Target, Sigma-70 region 2 from Actinomycetes: MGDLDEAASVFTGVRPRLFGIAYRMLGSASEADGLLQDVWLRWQATDRSVVDNPGAFLATTTTRLAIDELRSARARRETYVGPWLRSRSTPARTRSWVPSAGRRWNSRS

Starting nanobody, numbered sequentially along the chain: QVQLVESGGALVQPGGSLRLSCAASGFTFRDYIVRWYRQAPGKEREWVAGMDVSSGITSYEDSVKGRFTISRDDARNTVYLQMNSLKPEDTAVYYCNVLGRGRYWGQGTQVTVSS

Predicted starting complex, target first:
């Protein structure tokens, strides 16, 4: 599908910027690479026809997903003193879908 | 409370197949991105495959594309990694985790492809 080829081209073009964001937030190249795979999956699931600025959208998505990772680590570090202090996972990010497809994009830098 | 348990690793011959399981308890996979990683002796842990469970969209590392397939079973709250045409290079401990808990690693499940 030409749509996914276009999505891959856009993602590849901004990947260095996204990596910088993820690395700055997570502190690890390995974790940053993993997060970018998550961002790529979200980009594929996005109704890209309504995205005015893909670079800004992807940068915001990267930041939000990195925050989700950091919240998990912070909640663990809080060490529960009882069930009432347990952090709650709130993972739902609802988006318009494109049909699911096995994607060939795989960033091997 | 929240747990991910990998299972299904075994010793197989080159060209063989194996299905790994990632079973979740304490949460439902539907709202998460699930990832598979592997770590071979003396190497860094590397990303292998991922799935956005709600949309079903998947992505694969180039060396496994066409051979590995992620699938899910919502009734069992489990994600699978079907591994076909296995090669000695696939020998590793395989881990699953989810976005938002990607800093926790379970014990993993050992896959050994005999040379």
């Amino acid at each position: 599908m030409g749509d996914l080829d276009e999505a891959a081209s856009v993602f590849t073009g901004v990947r260095p910027r996204l990596f910088g964001i993820a690395y700055r937030m997570l502190g690890s190249a390995s974790e940053a690479d993993g997060l970018l795979q998550d961002v790529w999956l979200r980009w594929q699931a996005t109704d890209r026809s309504v995205v005015d600025n893909p670079g800004a959208f992807l940068a915001t998505t990267t930041t939000r997903l990195a925050i989700d990772e950091l919240r998990s680590a912070r909640a663990r570090r809080e060490t529960y003193v009882g069930p009432w202090l347990r952090s709650r996972s709130t993972p739902a990010r609802t988006r318009s879908w494109v049909p699911s497809a096995g994607r060939r994009w795989n960033s091997r830098s | 409370q929240v747990q991910l348990v990998e299972s299904g690793g075994a010793l197989v011959q080159p060209g063989g197949s194996l299905r790994l399981s990632c079973a979740a308890s304490g949460f439902t996979f539907r709202d998460y991105i699930v990832r598979w990683y592997r770590q071979a002796p003396g190497k860094e842990r590397e990303w292998v495959a991922g799935m956005d469970v709600s949309s079903g969209i998947t992505s694969y590392e180039d060396s496994v594309k066409g051979r590995f397939t992620i699938s899910r079973d919502d009734a069992r709250n489990t994600v699978y990694l079907q591994m076909n045409s296995l090669k000695p290079e696939d020998t590793a401990v395989y881990y699953c985790n989810v976005l938002g808990r990607g800093r926790y690693w379970g014990q993993g499940t050992q896959v050994t492809v005999s040379s």

All structures and binding outcomes here are computed predictions, and none has been checked by experiment.

## Trial 1: D52P, S54L, L99F

The starting design received D52P and S54L in CDR2 and L99F in CDR3, and the predicted effect was strongly negative. Binder D52 had formed a salt bridge with target R42, binder L99 had rested against target D38, L65 and E69, and binder S54 had no stable contact. The variant could not be placed with confidence. Proline removes the bridging charge and phenylalanine needs more room, but their effects were not separated.

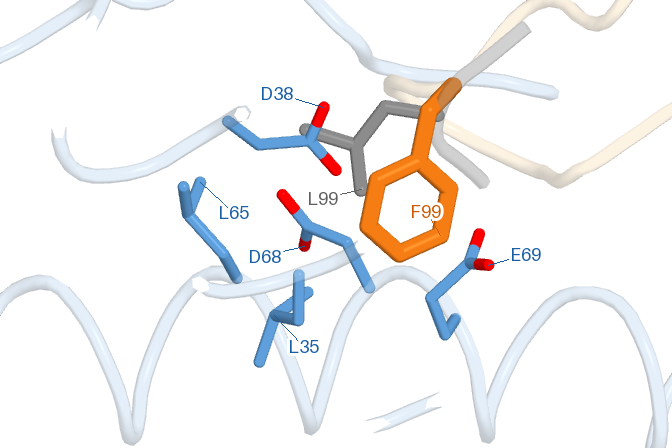
L99F overlaid on the earlier pose near target D38, L65 and E69, with the old side chain gray, the new one orange and target residues blue. These views use one predicted model apiece and draw its polar contacts as dashes; the discussion ignores those that don't recur across predictions.

## Trial 2: G100L

On its own, G100L in CDR3 had a negative predicted effect. The glycine backbone had hydrogen-bonded to target E69 and S72, whereas leucine only grazed target D68. The binder moved, also losing the hydrogen bonds from its G102 backbone to target E69 and from its R103 to the target L26 backbone. Glycine probably lets this loop bend and lie close to the target. The starting sequence remained the working design.

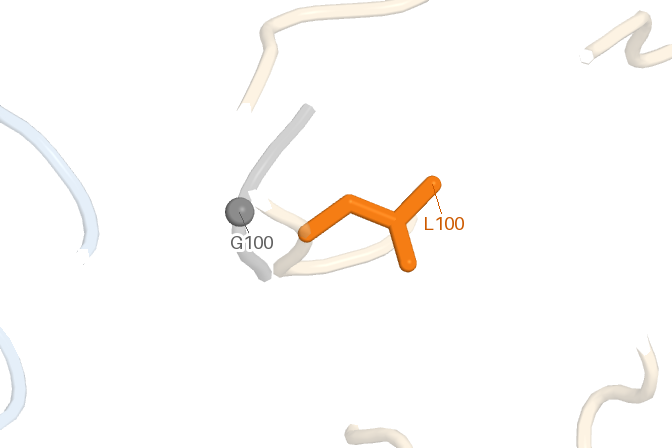
G100L with the old binder overlaid on the new pose and no target residue near enough to draw.

## Trial 3: R35L

For R35L in CDR1, the predicted effect was strongly negative. The arginine had formed salt bridges with two target acids, D38 and E69, and without it no reliable pose emerged. Leucine is shorter and uncharged, so it would likely leave both carboxylates facing a nonpolar group.

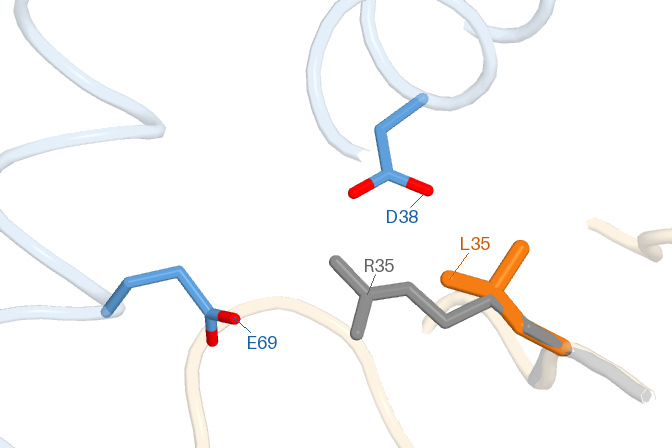
R35L overlaid on the earlier pose beside target D38 and E69.

## Trial 4: I57L, R101T, Y104Q

Combining I57L in CDR2 with R101T and Y104Q in CDR3 was predicted to be roughly neutral. The pose moved, but leucine lay against target Q44 and A45 as isoleucine had. Binder R101 had only brushed target E69 and S72, and binder Y104 only S72; neither replacement held a contact. A conservative swap and the loss of marginal contacts plausibly cost little. The working design was unchanged.

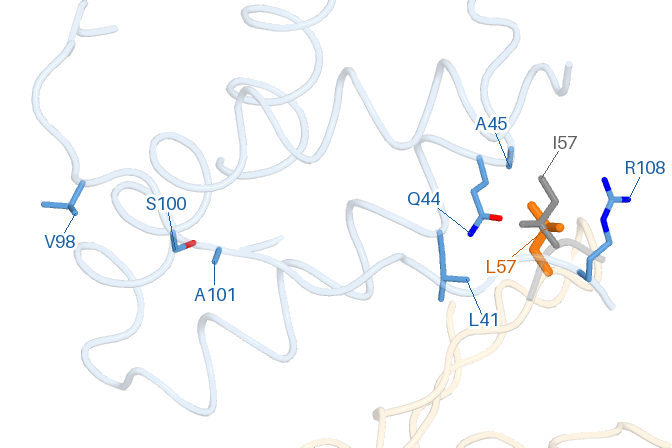
I57L near target L41, Q44 and A45.

## Trial 5: G50V, L99Y, G100K

A strongly negative predicted effect followed G50V in CDR2 together with L99Y and G100K in CDR3. Binder G50 had lightly touched target L41, binder L99 had packed against target D38, L65 and E69, and the binder G100 backbone had bonded to target E69 and S72. No dependable pose remained. All three mutations add bulk, suggesting crowding, though none can be singled out.

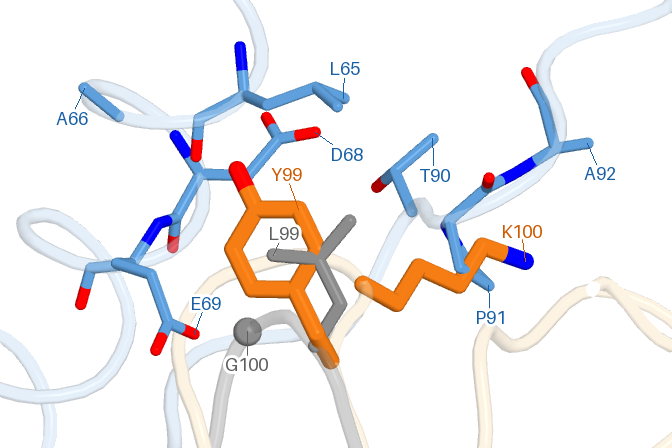
L99Y and G100K overlaid on the earlier pose near target L65, D68 and E69.

## Trial 6: Y32R

The predicted effect of Y32R in CDR1 was positive, and this variant became the working design. Neither tyrosine nor arginine had a lasting contact with the target. The pose adjusted and brought binder R101 near target R76, a pairing of like charges that would ordinarily be unfavorable. These contacts do not explain the gain.

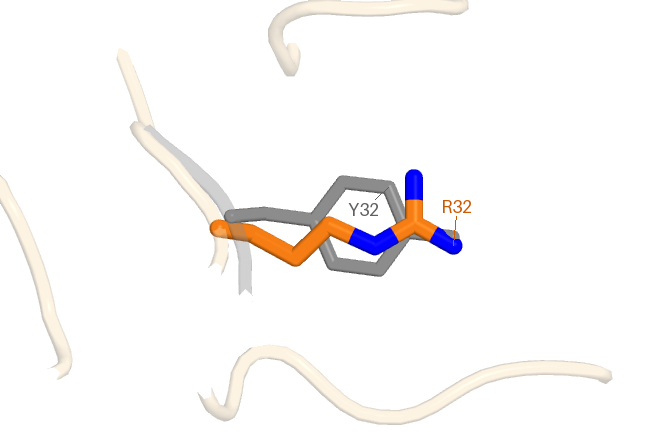
Y32R with the old binder overlaid on the new pose and no target residue within drawing range.

## Trial 7: V53G, T58S, R101Y

V53G and T58S in CDR2, with R101Y in CDR3, had a positive predicted effect and joined Y32R in the working design. Binder R101 had lain against target R76 despite their shared charge, while its backbone bonded to target E69. Tyrosine kept the R76 packing without the repulsion, though that backbone bond was lost. Binder position 53 still had no stable contact, and 58 still skimmed target L41.

In the shifted pose, binder D52 gained packing against target L41 and binder L99 left target L65. Charge relief is a plausible reason for the gain, but R101Y was not tested alone.

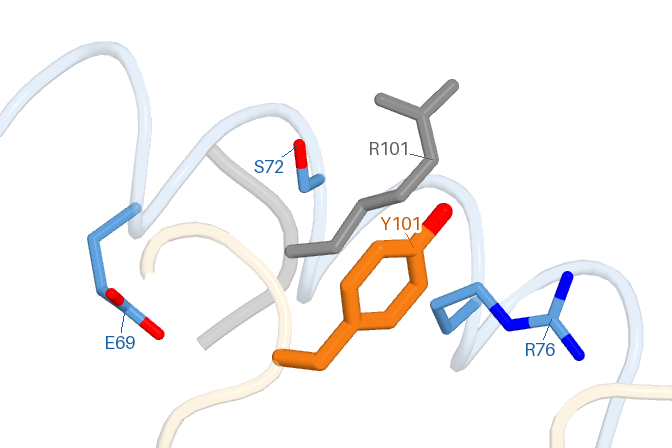
R101Y beside target E69, S72 and R76.

## Trial 8: R35I, R103L, Y104W

With R35I in CDR1 and R103L and Y104W in CDR3, the predicted effect was strongly negative. Binder R35 had paired with target D38 and E69. Binder R103 had packed and formed a salt bridge with target E31 and hydrogen-bonded to the target L26 backbone, while binder Y104 had no regular partner. The variant had no credible pose. Aliphatic side chains cannot replace those polar interactions, but given trial 3, losing R35 might have been enough.

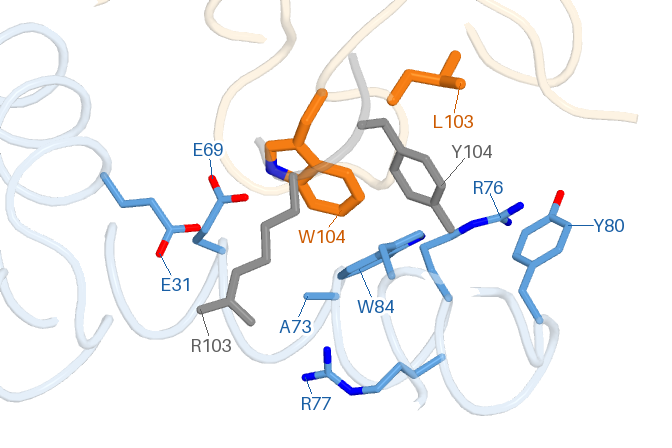
R103L and Y104W overlaid on the earlier pose near target E31, E69, Y80 and W84.

## Trial 9: S54Y, S55F, S59D

Three CDR2 serines were replaced through S54Y, S55F and S59D, with a strongly negative predicted effect. Tyrosine lost the serine's faint contact with target R42. Phenylalanine packed against target R42 and A45, where serine had only grazed A45, and aspartate kept the hydrogen bond to target W40. As the pose moved, binder I57 reached target L41 and binder L99 regained target L65. The added packing leaves the decline unexplained.

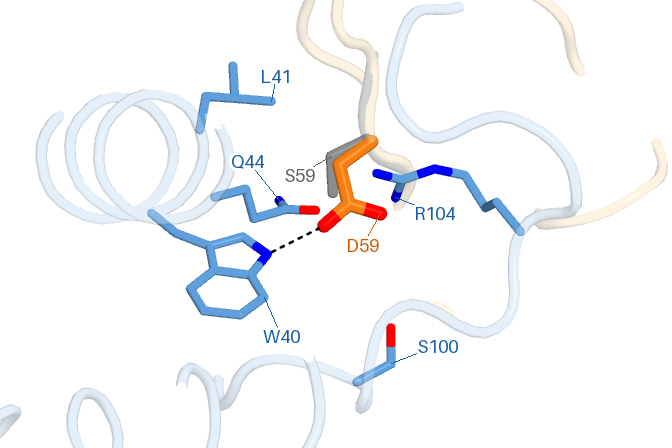
S59D near target W40, L41 and Q44, with the old binder overlaid on the new pose.

## Trial 10: S54R

S54R in CDR2 had an essentially neutral predicted effect and was not kept. Serine had scarcely reached target R42; in a shifted pose, arginine packed against it, bringing two positive charges together. The extra packing and the repulsion may have offset each other.

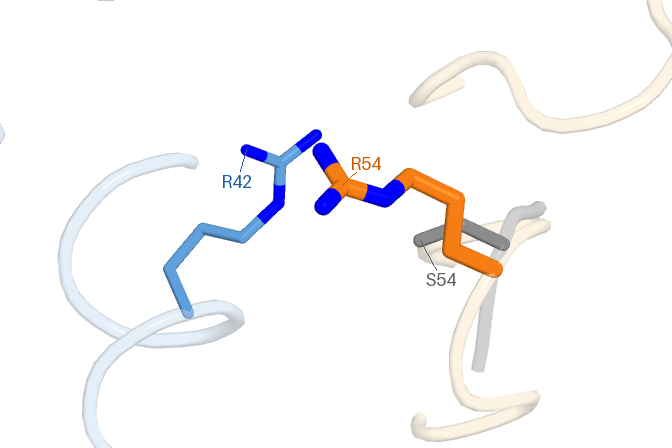
S54R next to target R42.

## Trial 11: G50A, S54G, S59W

The CDR2 mutations G50A, S54G and S59W together gave a strongly negative predicted effect. Binder G50 and S54 had been in slight contact with target L41 and R42, respectively, and binder S59 had hydrogen-bonded to target W40. No trustworthy pose was found. Tryptophan may be too large for the serine's place, although the other two mutations could have contributed.

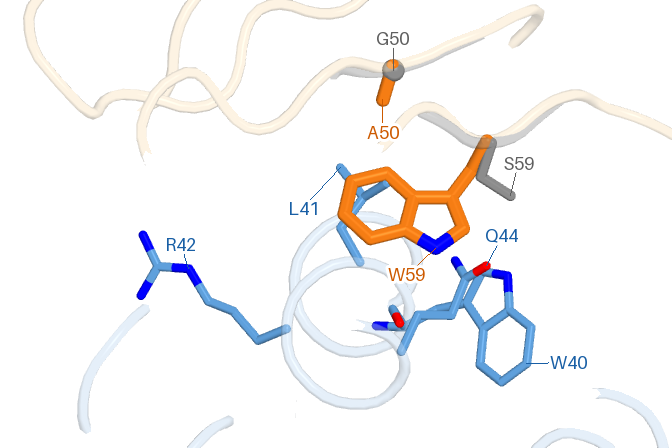
S59W and G50A overlaid on the earlier pose near target W40, L41 and Q44.

## Trial 12: I33V

I33V removed one methyl group in CDR1, and its predicted effect was strongly negative. Valine still sat against target D38, as isoleucine had. The binder repositioned, with its L99 gaining target D38 and L65 and its D52 losing target L41. Isoleucine's extra reach may help seat the neighboring loops, but the contacts hardly account for so large a drop.

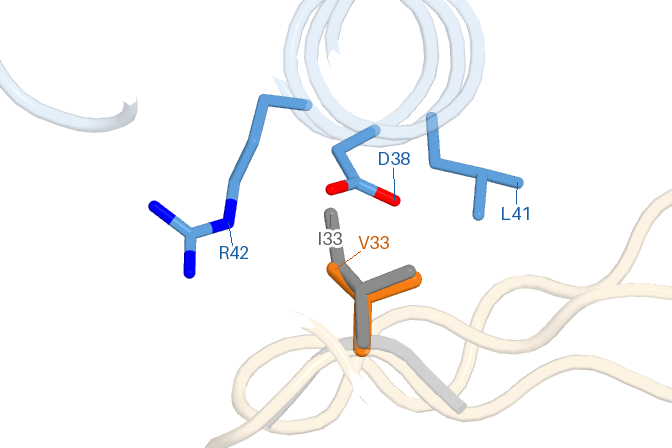
I33V near target D38, L41 and R42, with the old binder overlaid on the new pose.

## Trial 13: L99W

In CDR3, L99W was strongly negative in its predicted effect. Leucine had packed against target E69, while tryptophan spread across target L65, D68 and E69 and hydrogen-bonded to the L65 backbone. However, the pose changed and binder D52 came away from target L41. The large ring may have won local contacts at the expense of the overall fit.

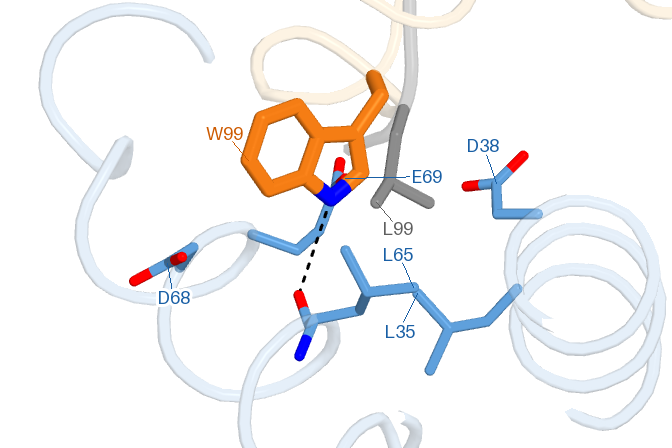
L99W among target D38, L65, D68 and E69.

## Trial 14: L99I

The predicted effect of L99I, at the same CDR3 position, was negative. The pose shifted, and isoleucine rested on target L65 in place of leucine's contact with target E69. The two side chains are isomers with similar hydrophobicity, so shape probably mattered: isoleucine branches closer to the backbone.

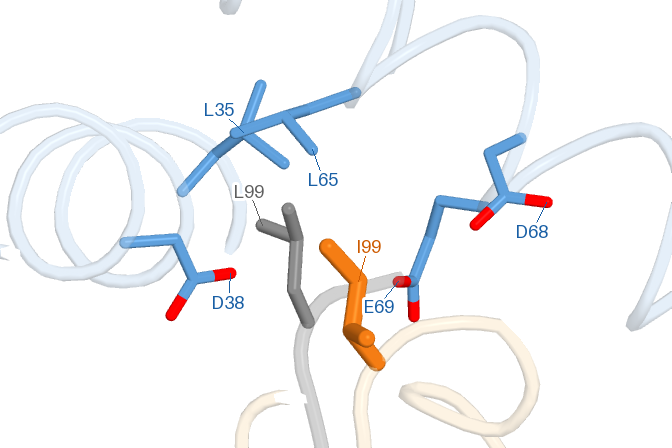
L99I near target L65, D68 and E69.

## Trial 15: L99N

L99N in CDR3 also had a negative predicted effect. Asparagine traded the packing against target E69 for a hydrogen bond to target D38, and the accompanying movement cost binder D52 its contact with target L41. One polar bond apparently did not make up for leucine's nonpolar fit. The working design kept L99.

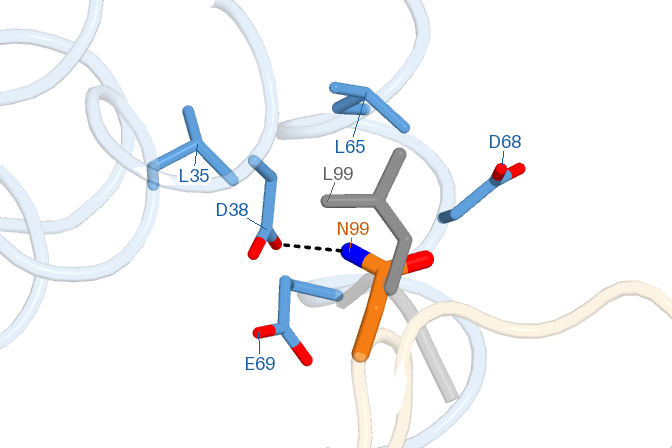
L99N near target D38, L65 and E69.

## Trial 16: F29L, I57V, S59N

F29L in CDR1, with I57V and S59N in CDR2, produced a positive predicted effect, and all three were kept. Binder position 29 had no stable target contact before or after, and valine preserved the packing against target Q44 and A45. Asparagine exchanged serine's hydrogen bond to target W40 for light contacts with target Q37, W40, L41, Q44 and W105.

In the new pose, binder framework residue D62 packed against target R104 and formed a salt bridge with it, and binder L99 returned to target L65. The new charge pair may explain the gain, which cannot be assigned to one mutation.

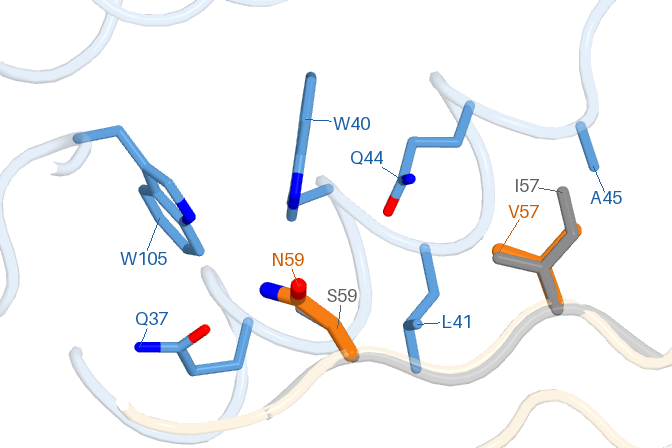
S59N and I57V near target W40, L41, Q44 and A45, with the old binder overlaid on the new pose.

## The resulting design

The best design overall carried F29L, Y32R, V53G, I57V, T58S, S59N and R101Y. Its interface was modelled with confidence, and its predicted binding was far better than at the start.

Final sequence: QVQLVESGGALVQPGGSLRLSCAASGFTLRDRIVRWYRQAPGKEREWVAGMDGSSGVSNYEDSVKGRFTISRDDARNTVYLQMNSLKPEDTAVYYCNVLGYGRYWGQGTQVTVSS

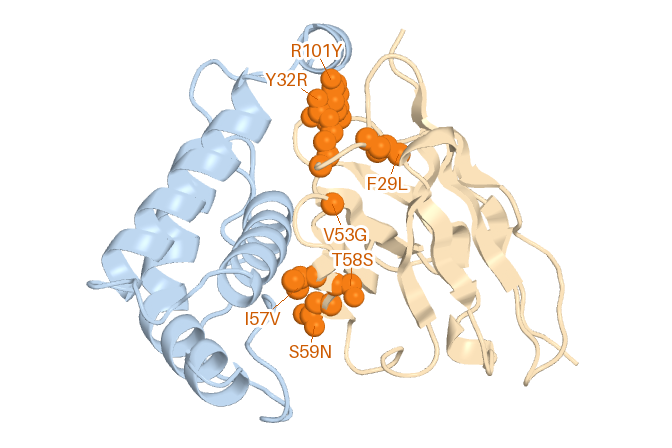
The whole final complex, with the target pale blue, the binder pale orange and side chains that differ from the start as orange spheres.

## What this target wants

The predictions favor charges that complement the target's helical face. Binder R35, paired with target D38 and E69, has the clearest support. Binder R103 meets target E31 and packs against target Y80 and W84, while binder D52 and D62 pair with target R42 and R104. None of these last three was mutated alone.

Around those charges, the predictions favor closely fitted side chains: binder I33 against target D38 and R42, binder L99 against target L65 and E69, and framework W47 against target Q37. Glycine suits binder position 100, whose backbone bonds to target E69 and S72, with binder G102 also bonding to E69. Binder position 57 appears to accept several aliphatic residues against target Q44 and A45. An uncharged residue may suit binder position 101, where tyrosine finally rested against target A73.

The predictions argue against making binder R35 hydrophobic, shortening I33, or replacing L99 or G100. Aromatic substitutions in CDR2 also fared poorly, though only in combinations. Additional local contacts were no guarantee of better predicted binding, so each mutation is best judged by how the whole binder sits afterward.